Engineer: A proline sits within a helix at this site, among leucines and charged side chains. The target is a four helix bundle protein from unclassified Chloroflexota, and the binder is a nanobody.

Target sequence: MGQALAPPQKAIHSYEDIEAFQRAMTLLKPIHELALSLPDYERFDLASQMRRACKSIPANIAEGYGKKRSAKDFRSYLANALGSTNELLVHLQIAQSLGYIKVEESETLIDDYRIVGKQLTRLMERWR

Starting nanobody: QVQLQESGGGLVQPGGSLRLSCAASGFTIIYYAMGWFRQAPGKEREFVAASYGNNVFTNYADSVKGRFTISTDNAKNTVYLQMNSLNSGDTAVYYCAAGRNASGPLTAPSEAAYWGQGTQVTVSS

Predicted structure:
């Protein structure tokens, strides 16, 4: 049974209210399913990197939020989450290039992670 | 080709239960927000329930909260709507819908990329 999705928030009272966190959480199962579908010789290589990167994104957002009283510290963790987002985008592109995954489904995930990246950038810009 | 095929509708007494099924083909439901909408005669199609990120989050219309439950069976590529404590206000054609991505939104008809044909639910008074 899934958790109820919180309505969009203009005020942030928890890291769980952050849109990028919510979106990154919804992408965990799709990424793990995709990673499982890769050839077995990628299990400890590309697949492992994809699993690590997708978890790193919400983890860095939450950790940064815990240090939000320092805008510099919060933004630093958000930049780390953005870095992991870009890394994962490249992993998806590599999987496409090597013919491992269906273009339509990978394009859906790529579009979702591009939105995560934009959300992180907007949050960094507005958090002083 | 993408297809959503609903089943499980029918005639039920007030207070009764029904379970709707939506079998998807041509795509894998884990990659998409999946949901249910309904349309009563003379009314606009309205949101009922959605599953985001394969049930990481769910959303329900206020009128069905606590009575309806959305769930998935990934092995069967199927989405369910368990409907309990039905009343005459639940009489409608129920449509399965898929969003454009896993994270939604999927709370308005314009946000659906794919639709099923619909299944009639009638709650007799």
């Amino acid at each position: 049974m899934g958790q109820a999705l919180a309505p969009p928030q203009k005020a942030i009272h928890s890291y769980e209210d952050i849109e990028a966190f919510q979106r990154a959480m919804t992408l965990l199962k799709p990424i793990h399913e995709l990673a499982l579908s890769l050839p077995d010789y990628e299990r400890f290589d590309l697949a492992s990197q994809m699993r690590r990167a997708c978890k790193s994104i919400p983890a860095n957002i939450a950790e940064g939020y815990g240090k939000k009283r320092s805008a510099k510290d919060f933004r630093s963790y958000l930049a780390n989450a953005l870095g992991s987002t870009n890394e994962l985008l490249v992993h998806l592109q590599i999987a496409q290039s090597l013919g491992y995954i269906k273009v339509e489904e990978s394009e859906t995930l790529i579009d979702d992670y591009r939105i995560v990246g934009k959300q992180l950038t907007r949050l960094m810009e507005r958090w002083r | 080709q993408v297809q959503l095929q609903e089943s499980g509708g029918g005639l039920v007494q007030p207070g009764g239960s029904l379970r709707l099924s939506c079998a998807a083909s041509g795509f894998t439901i884990i990659y998409y927000a999946m949901g249910w909408f309904r349309q009563a005669p003379g009314k606009e199609r309205e949101f009922v329930a959605a599953s985001y990120g394969n049930n990481v989050f769910t959303n329900y219309a206020d009128s069905v909260k606590g009575r309806f439950t959305i769930s998935t069976d990934n092995a069967k590529n199927t989405v369910y709507l368990q409907m309990n404590s039905l009343n005459s206000g639940d009489t409608a054609v129920y449509y399965c819908a898929a969003g454009r991505n896993a994270s939604g939104p999927l709370t308005a008809p314009s946000e659906a990329a794919y639709w099923g044909q619909g299944t009639q639910v009638t709650v007799s008074s």

How do they meet?

Analyst: Every structure and binding change here comes from computation, not measurement. Numbering runs sequentially along each chain, without an antibody scheme. The proline is target P30, and the binder's CDR1 loop lies against it and target E105. CDR2 covers target M25, T26 and the N-terminal tail, while CDR3 reaches target R23 and D112.

Engineer: How does predicted affinity change with N55Q and A102R?

Analyst: It falls sharply, and no reliable pose emerges. In the starting design, N55 in CDR2 pairs backbones with target G2, and A102 in CDR3 hydrogen bonds through its backbone to target D112. Arginine might seem a natural partner for aspartate, but its bulk could obstruct that close approach. Either mutation could be responsible.

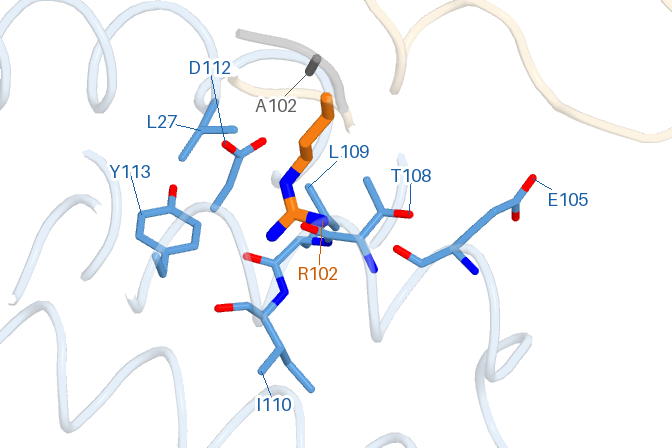
A102R overlaid on the earlier pose near target L109 and D112, with the old side chain gray, the new one orange and target residues blue. These views use one predicted model apiece and draw its polar contacts as dashes; a bond that most other predictions lack is treated as absent in the text.

Engineer: Is the variant with T58V, R100G and Y114N a predicted upgrade?

Analyst: No, a large downgrade, with no dependable placement. T58 in CDR2 hydrogen bonds to the backbone of target G2, and valine lacks the hydroxyl for that. In CDR3, R100 only grazes target T108 and Y114 makes no stable contact, so any harm there might come through loop shape.

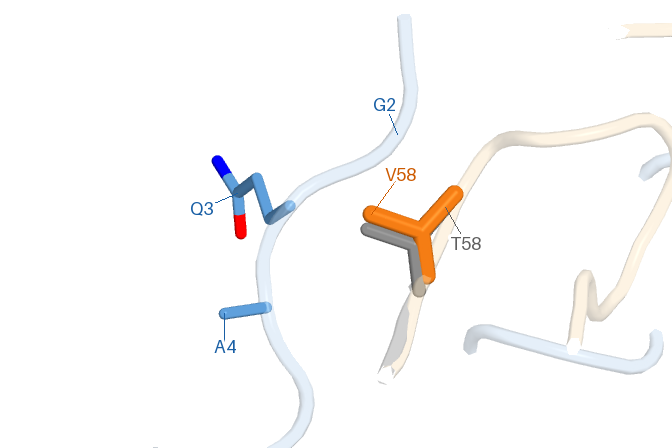
T58V overlaid on the earlier pose beside target G2, Q3 and A4.

Engineer: Does the V56F and S103T variant gain or lose predicted affinity?

Analyst: It gains, becoming the best design so far. In CDR3, T103 keeps serine's hydrogen bonds to target R23 and D112, adds packing on L27 and D112, and bonds to D112 through its backbone too. Threonine's extra methyl plausibly improves the fit while preserving the hydroxyl. Nearby, binder N101 gains a hydrogen bond to target D111.

In CDR2, F56 still rests on target M25 and T26 but gives up valine's contacts with K29 and Q3. Binder T58 also loses some hold on the tail, and binder I30 leaves target K29. Both mutations carry forward, with the credit undivided.

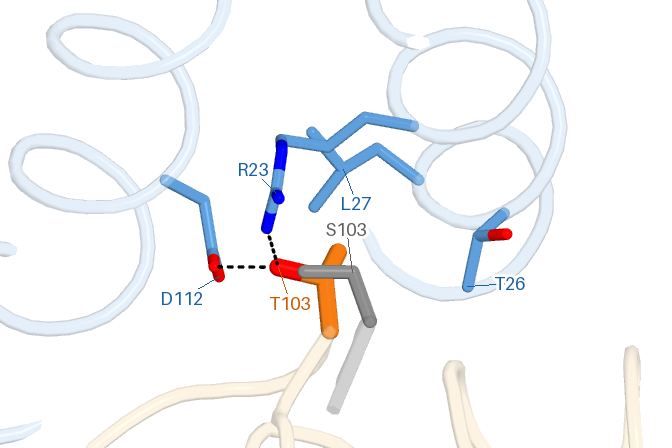
S103T among target R23, T26, L27 and D112.

Engineer: Give me a call on F27N, I30Q and Y52T: keep, cut or indifferent?

Analyst: Cut; predicted binding is much worse, and the pose is uncertain. I30 in CDR1 packs against target P30 and E33, and polar glutamine may suit the proline ring poorly. F27 in CDR1 and Y52 in CDR2 hardly reach the target, though their rings may support the loops.

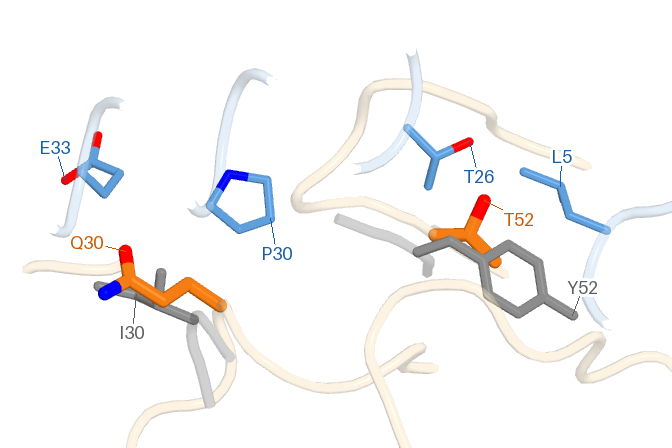
I30Q and Y52T with target L5, T26, P30 and E33.

Engineer: Would Y31F, N54T and A102R make the binder better?

Analyst: Probably not; it looks far worse, and the model cannot place it confidently. Y31 in CDR1 lies against target P30, I101, E105 and L109, while N54 in CDR2 packs and hydrogen bonds with target K29. Branched threonine could disturb that turn. A102R now appears in both this loss and the first, which is suggestive without isolating it.

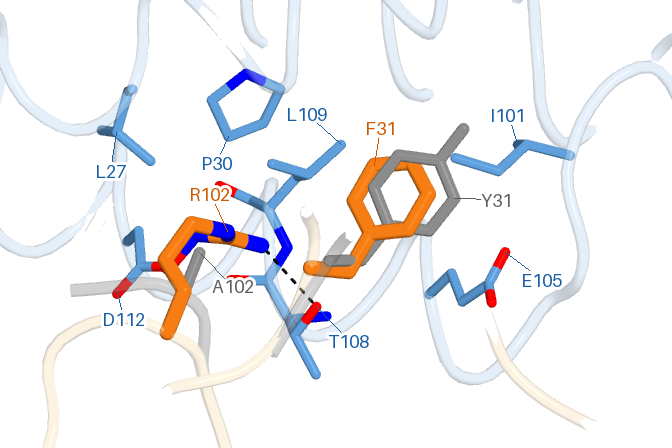
Y31F and A102R near target P30, E105, L109 and D112.

Engineer: Do F27Q, T28S and R100Y do anything to predicted binding?

Analyst: Yes, they weaken it greatly, leaving no trustworthy pose. T28 in CDR1 hydrogen bonds to target E105, which serine could do in principle, and F27 and R100 make only glancing contact. The contacts don't explain a loss this large.

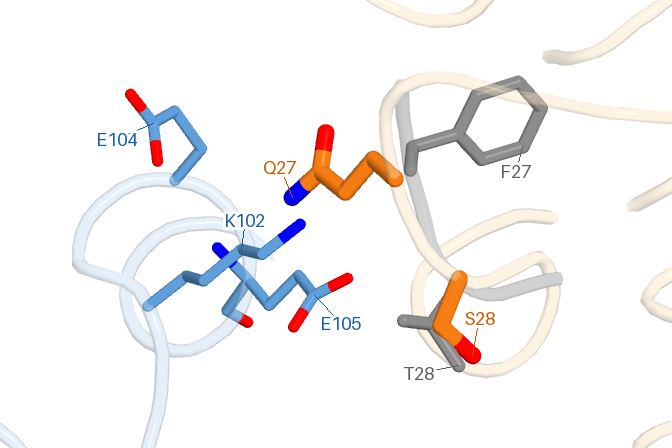
T28S and F27Q overlaid on the earlier pose near target K102, E104 and E105.

Engineer: What happens to predicted affinity with T28R, Y31F and R100K?

Analyst: It rises, and this becomes the best design so far. R28 replaces threonine's hydrogen bonds to target E105 with a salt bridge, pairing opposite charges. F31 keeps target P30, E105 and L109, trades I101 for L34, and loses a backbone bond to T108. A ring without a hydroxyl plausibly suits that proline and leucine patch.

K100 only brushes target T108, as arginine does, and binder I30 regains target K29. All three mutations carry forward. Y31F also appears in an earlier large loss, a reminder that one outcome cannot judge each mutation in a set.

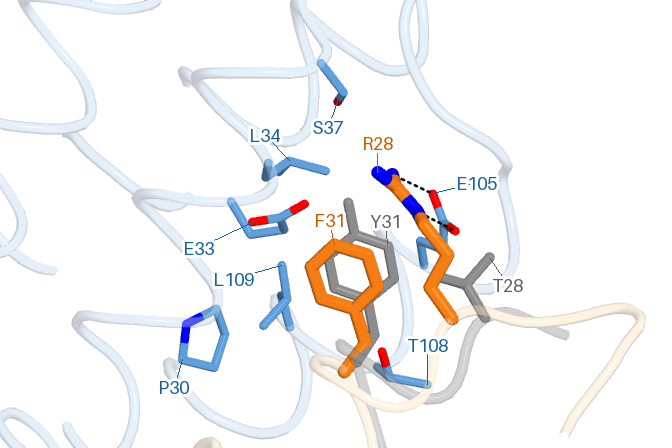
Y31F and T28R with target P30, L34, E105 and L109.

Engineer: Are I30V, F56I and T103S an upgrade in the model?

Analyst: No, a downgrade. V30 keeps isoleucine's partners, and I56 adds target K29 to M25 and T26. S103, however, stops packing on target T26, L27 and D112, and its hydrogen bond to R23 gives way to one with T26. Binder N101 also loses target D111. This fits a useful role for threonine's methyl, although the other smaller side chains may contribute.

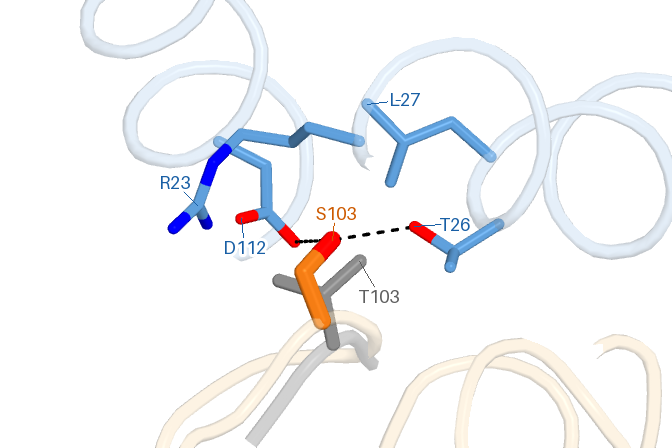
T103S beside target R23, T26, L27 and D112.

Engineer: Is affinity expected to be gained or lost with Y32K, G53P and A102D?

Analyst: Lost, by a wide margin, with no convincing pose. Y32 in CDR1 rests on target T108, and lysine removes that flat surface. Proline restricts the CDR2 backbone at 53, close to target T26 and K29. Aspartate at 102 would put a negative charge beside target D112. Any of these could be the cause.

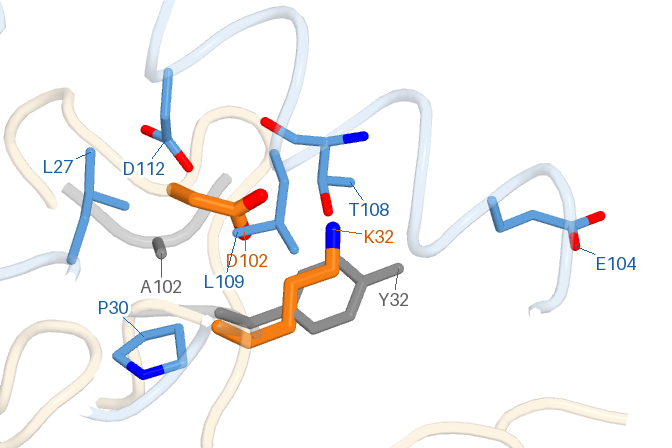
A102D and Y32K overlaid on the earlier pose near target T108, L109 and D112.

Engineer: Keep, cut or indifferent on R28F with F31Y?

Analyst: Cut; modelled binding worsens greatly. F28 lies against target E105 but cannot form arginine's salt bridge. Y31 keeps the same partners as phenylalanine, while binder I30 loses target K29. The missing charge pair is the likeliest explanation, though the added hydroxyl may also cost something.

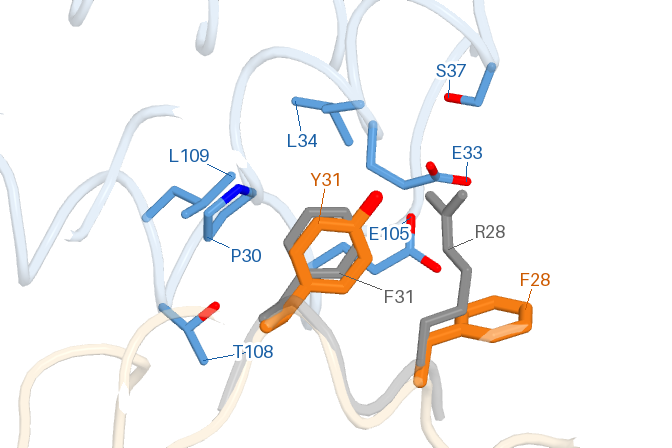
F31Y and R28F near target P30, L34, E105 and L109.

Engineer: Would G26R and P105V improve the binder?

Analyst: Probably not; the prediction looks worse. Binder position 26 in CDR1 has no lasting contact either way, and position 105 in CDR3 merely shifts from skimming target M1 to skimming G2. The contacts offer no explanation, but glycine and proline often set loop geometry.

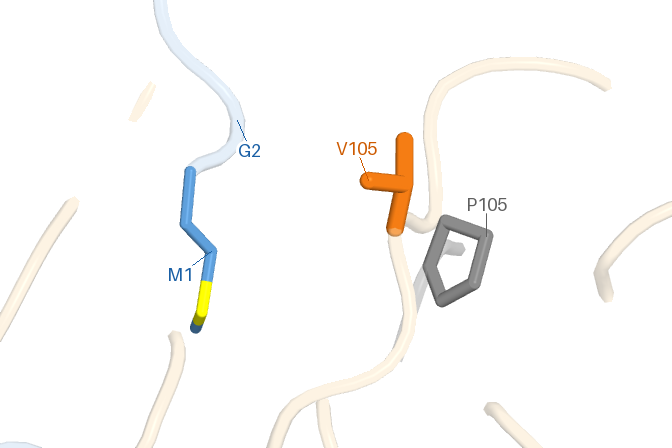
P105V beside target M1 and G2.

Engineer: Do R28I, Y32D and N54F affect computed binding at all?

Analyst: Yes, they weaken it severely, and no pose is credible. Isoleucine cannot form the salt bridge to target E105. Aspartate replaces the ring on target T108 with a negative charge near an acidic helix face, and phenylalanine crowds a large ring into the spot where asparagine meets target K29. Each is a plausible liability.

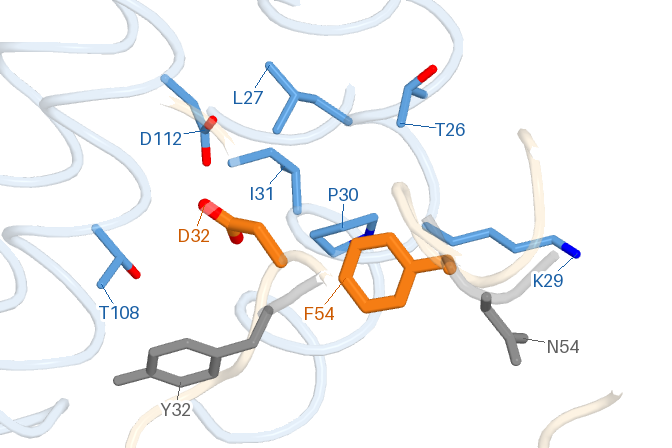
N54F and Y32D overlaid on the earlier pose near target K29, P30 and T108.

Engineer: Describe the change in predicted affinity from R28T, F31Y and T103S.

Analyst: It falls, and the pose shifts. All three restore starting residues. T28 returns to hydrogen bonding with target E105 in place of the salt bridge, and Y31 keeps its packing and adds target I101. S103 retains the hydrogen bonds but no longer packs on target R23 or D112, and binder I30 loses target K29. The result supports R28, F31 and T103 as a group.

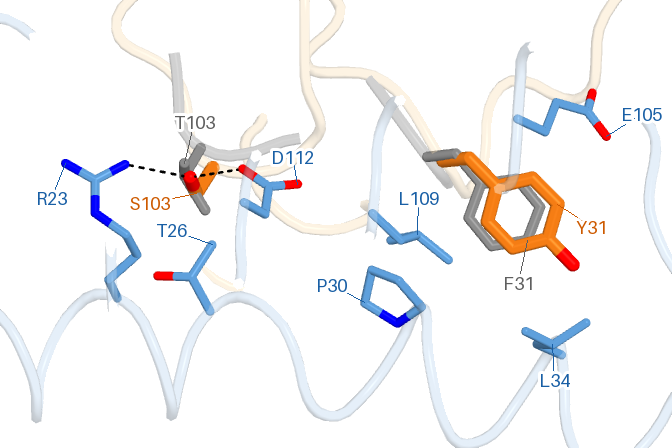
F31Y and T103S with target R23, P30, L109 and D112.

Engineer: Is the N55D, N101T and G104A variant a predicted upgrade?

Analyst: Yes, an upgrade, and all three carry into the best design so far. In CDR3, T101 exchanges asparagine's hydrogen bond to target D111 for one to D112, and adds packing on T108. A compact side chain with both a hydroxyl and a methyl seems suited to doing both.

A104 only just reaches target D112, where glycine skims M1, and position 55 makes no steady contact before or after. Binder N74, in the framework, gains a hydrogen bond to target E33. N101T shows the clearest local change, but it is not isolated.

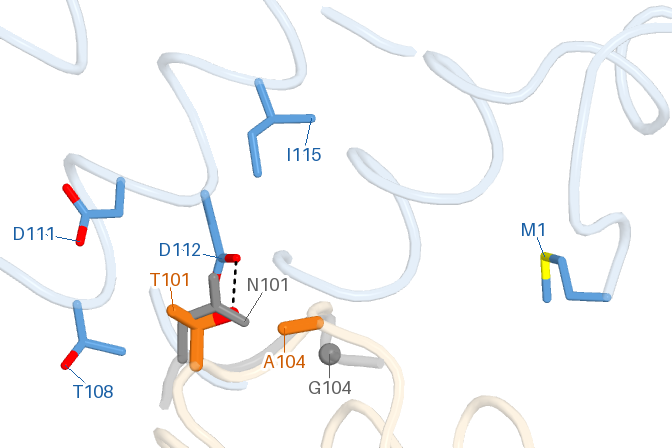
N101T and G104A near target T108, D111 and D112.

Engineer: Does the model show a gain or a loss for F31V, F57I and T101K?

Analyst: A large loss. V31 keeps only target E105, abandoning P30, L34 and L109, presumably because it is too short. K101 forms a salt bridge with target D111 and packs on I115, but gives up the hydrogen bond to D112 and the packing on T108. Position 57 in CDR2 has little contact either way. The new charge pair, along with a hydrogen bond from binder R28 to target S37, apparently cannot make up for what is lost.

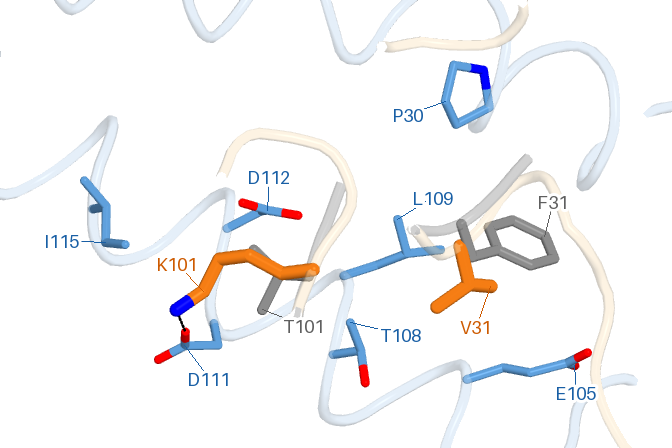
F31V and T101K with target P30, L109, D111 and D112.

Engineer: What is your call on I30L and F31Y?

Analyst: Cut; expected binding drops steeply. L30 keeps target P30 and E33 but loses K29, and Y31 comes away from target P30 and L34. Binder N74 also loses its bond to target E33. Both mutations look conservative, yet this patch seems sensitive to a moved branch, an added hydroxyl or the combination.

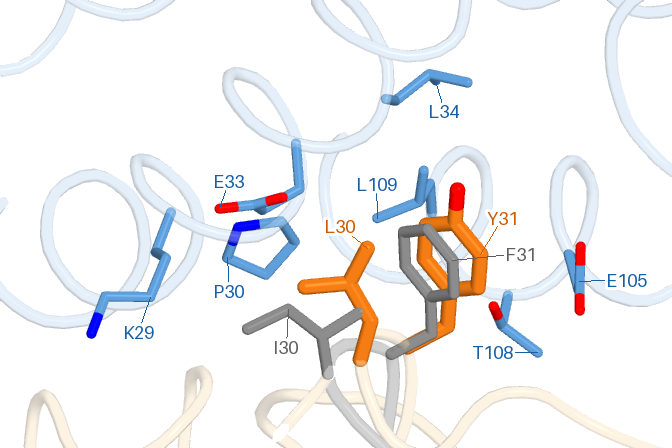
F31Y and I30L near target K29, P30, E33 and L34.

Engineer: Would F56Y, K100S and T103L give a better binder?

Analyst: Probably not; it is predicted to be worse. Y56 keeps target M25 and T26, and S100 remains marginal. L103 packs on the same residues as threonine and has a backbone bond to target D112, but lacks a hydroxyl to bond with R23 and D112. Binder T101 also loses its packing on D112. Nonpolar bulk alone seems a poor match for that charged pair.

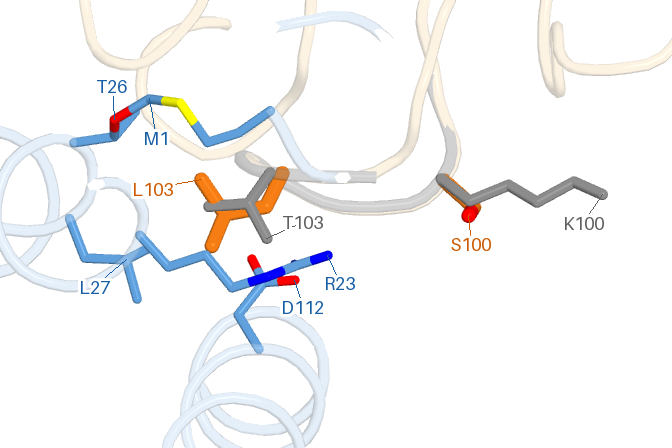
T103L and K100S near target R23, T26, L27 and D112.

Engineer: Which design comes out best overall?

Analyst: The one carrying T28R, Y31F, N55D, V56F, R100K, N101T, S103T and G104A. It is predicted to bind far better than the start, with a confidently modelled interface.

Final nanobody: QVQLQESGGGLVQPGGSLRLSCAASGFRIIFYAMGWFRQAPGKEREFVAASYGNDFFTNYADSVKGRFTISTDNAKNTVYLQMNSLNSGDTAVYYCAAGKTATAPLTAPSEAAYWGQGTQVTVSS

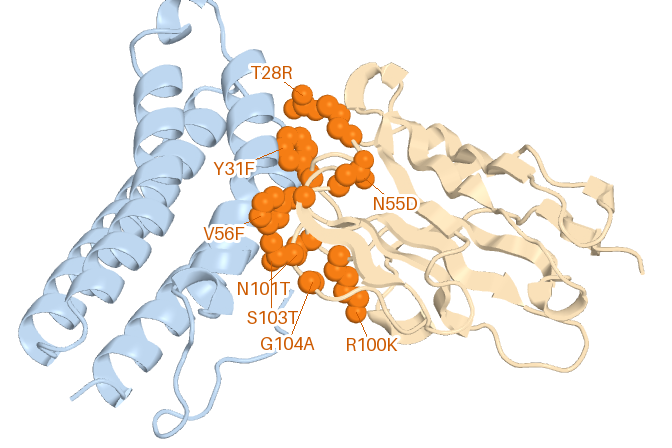
The whole final complex, with the target pale blue, the binder pale orange and side chains that differ from the start as orange spheres.

Engineer: So what does this target want from a binder?

Analyst: The predictions favor a positive side chain at binder 28 for target E105, with isoleucine at 30 and phenylalanine at 31 covering the patch around target P30, L34 and L109. They favor small side chains in CDR3: threonines at 101 and 103, which both pack and hydrogen bond at target D112, with 103 also reaching R23, and alanine between them. Binder N54 at target K29, F56 on M25 and T26, and N74 at E33 complete the interface.

They disfavor removing the charge at 28, shrinking or hydroxylating the ring at 31, placing a charge at 102 and dropping the hydroxyl at 103. Variants that replace the aromatics at 27 or 32 also fare badly. Because mutations always come in sets, each preference is an inference.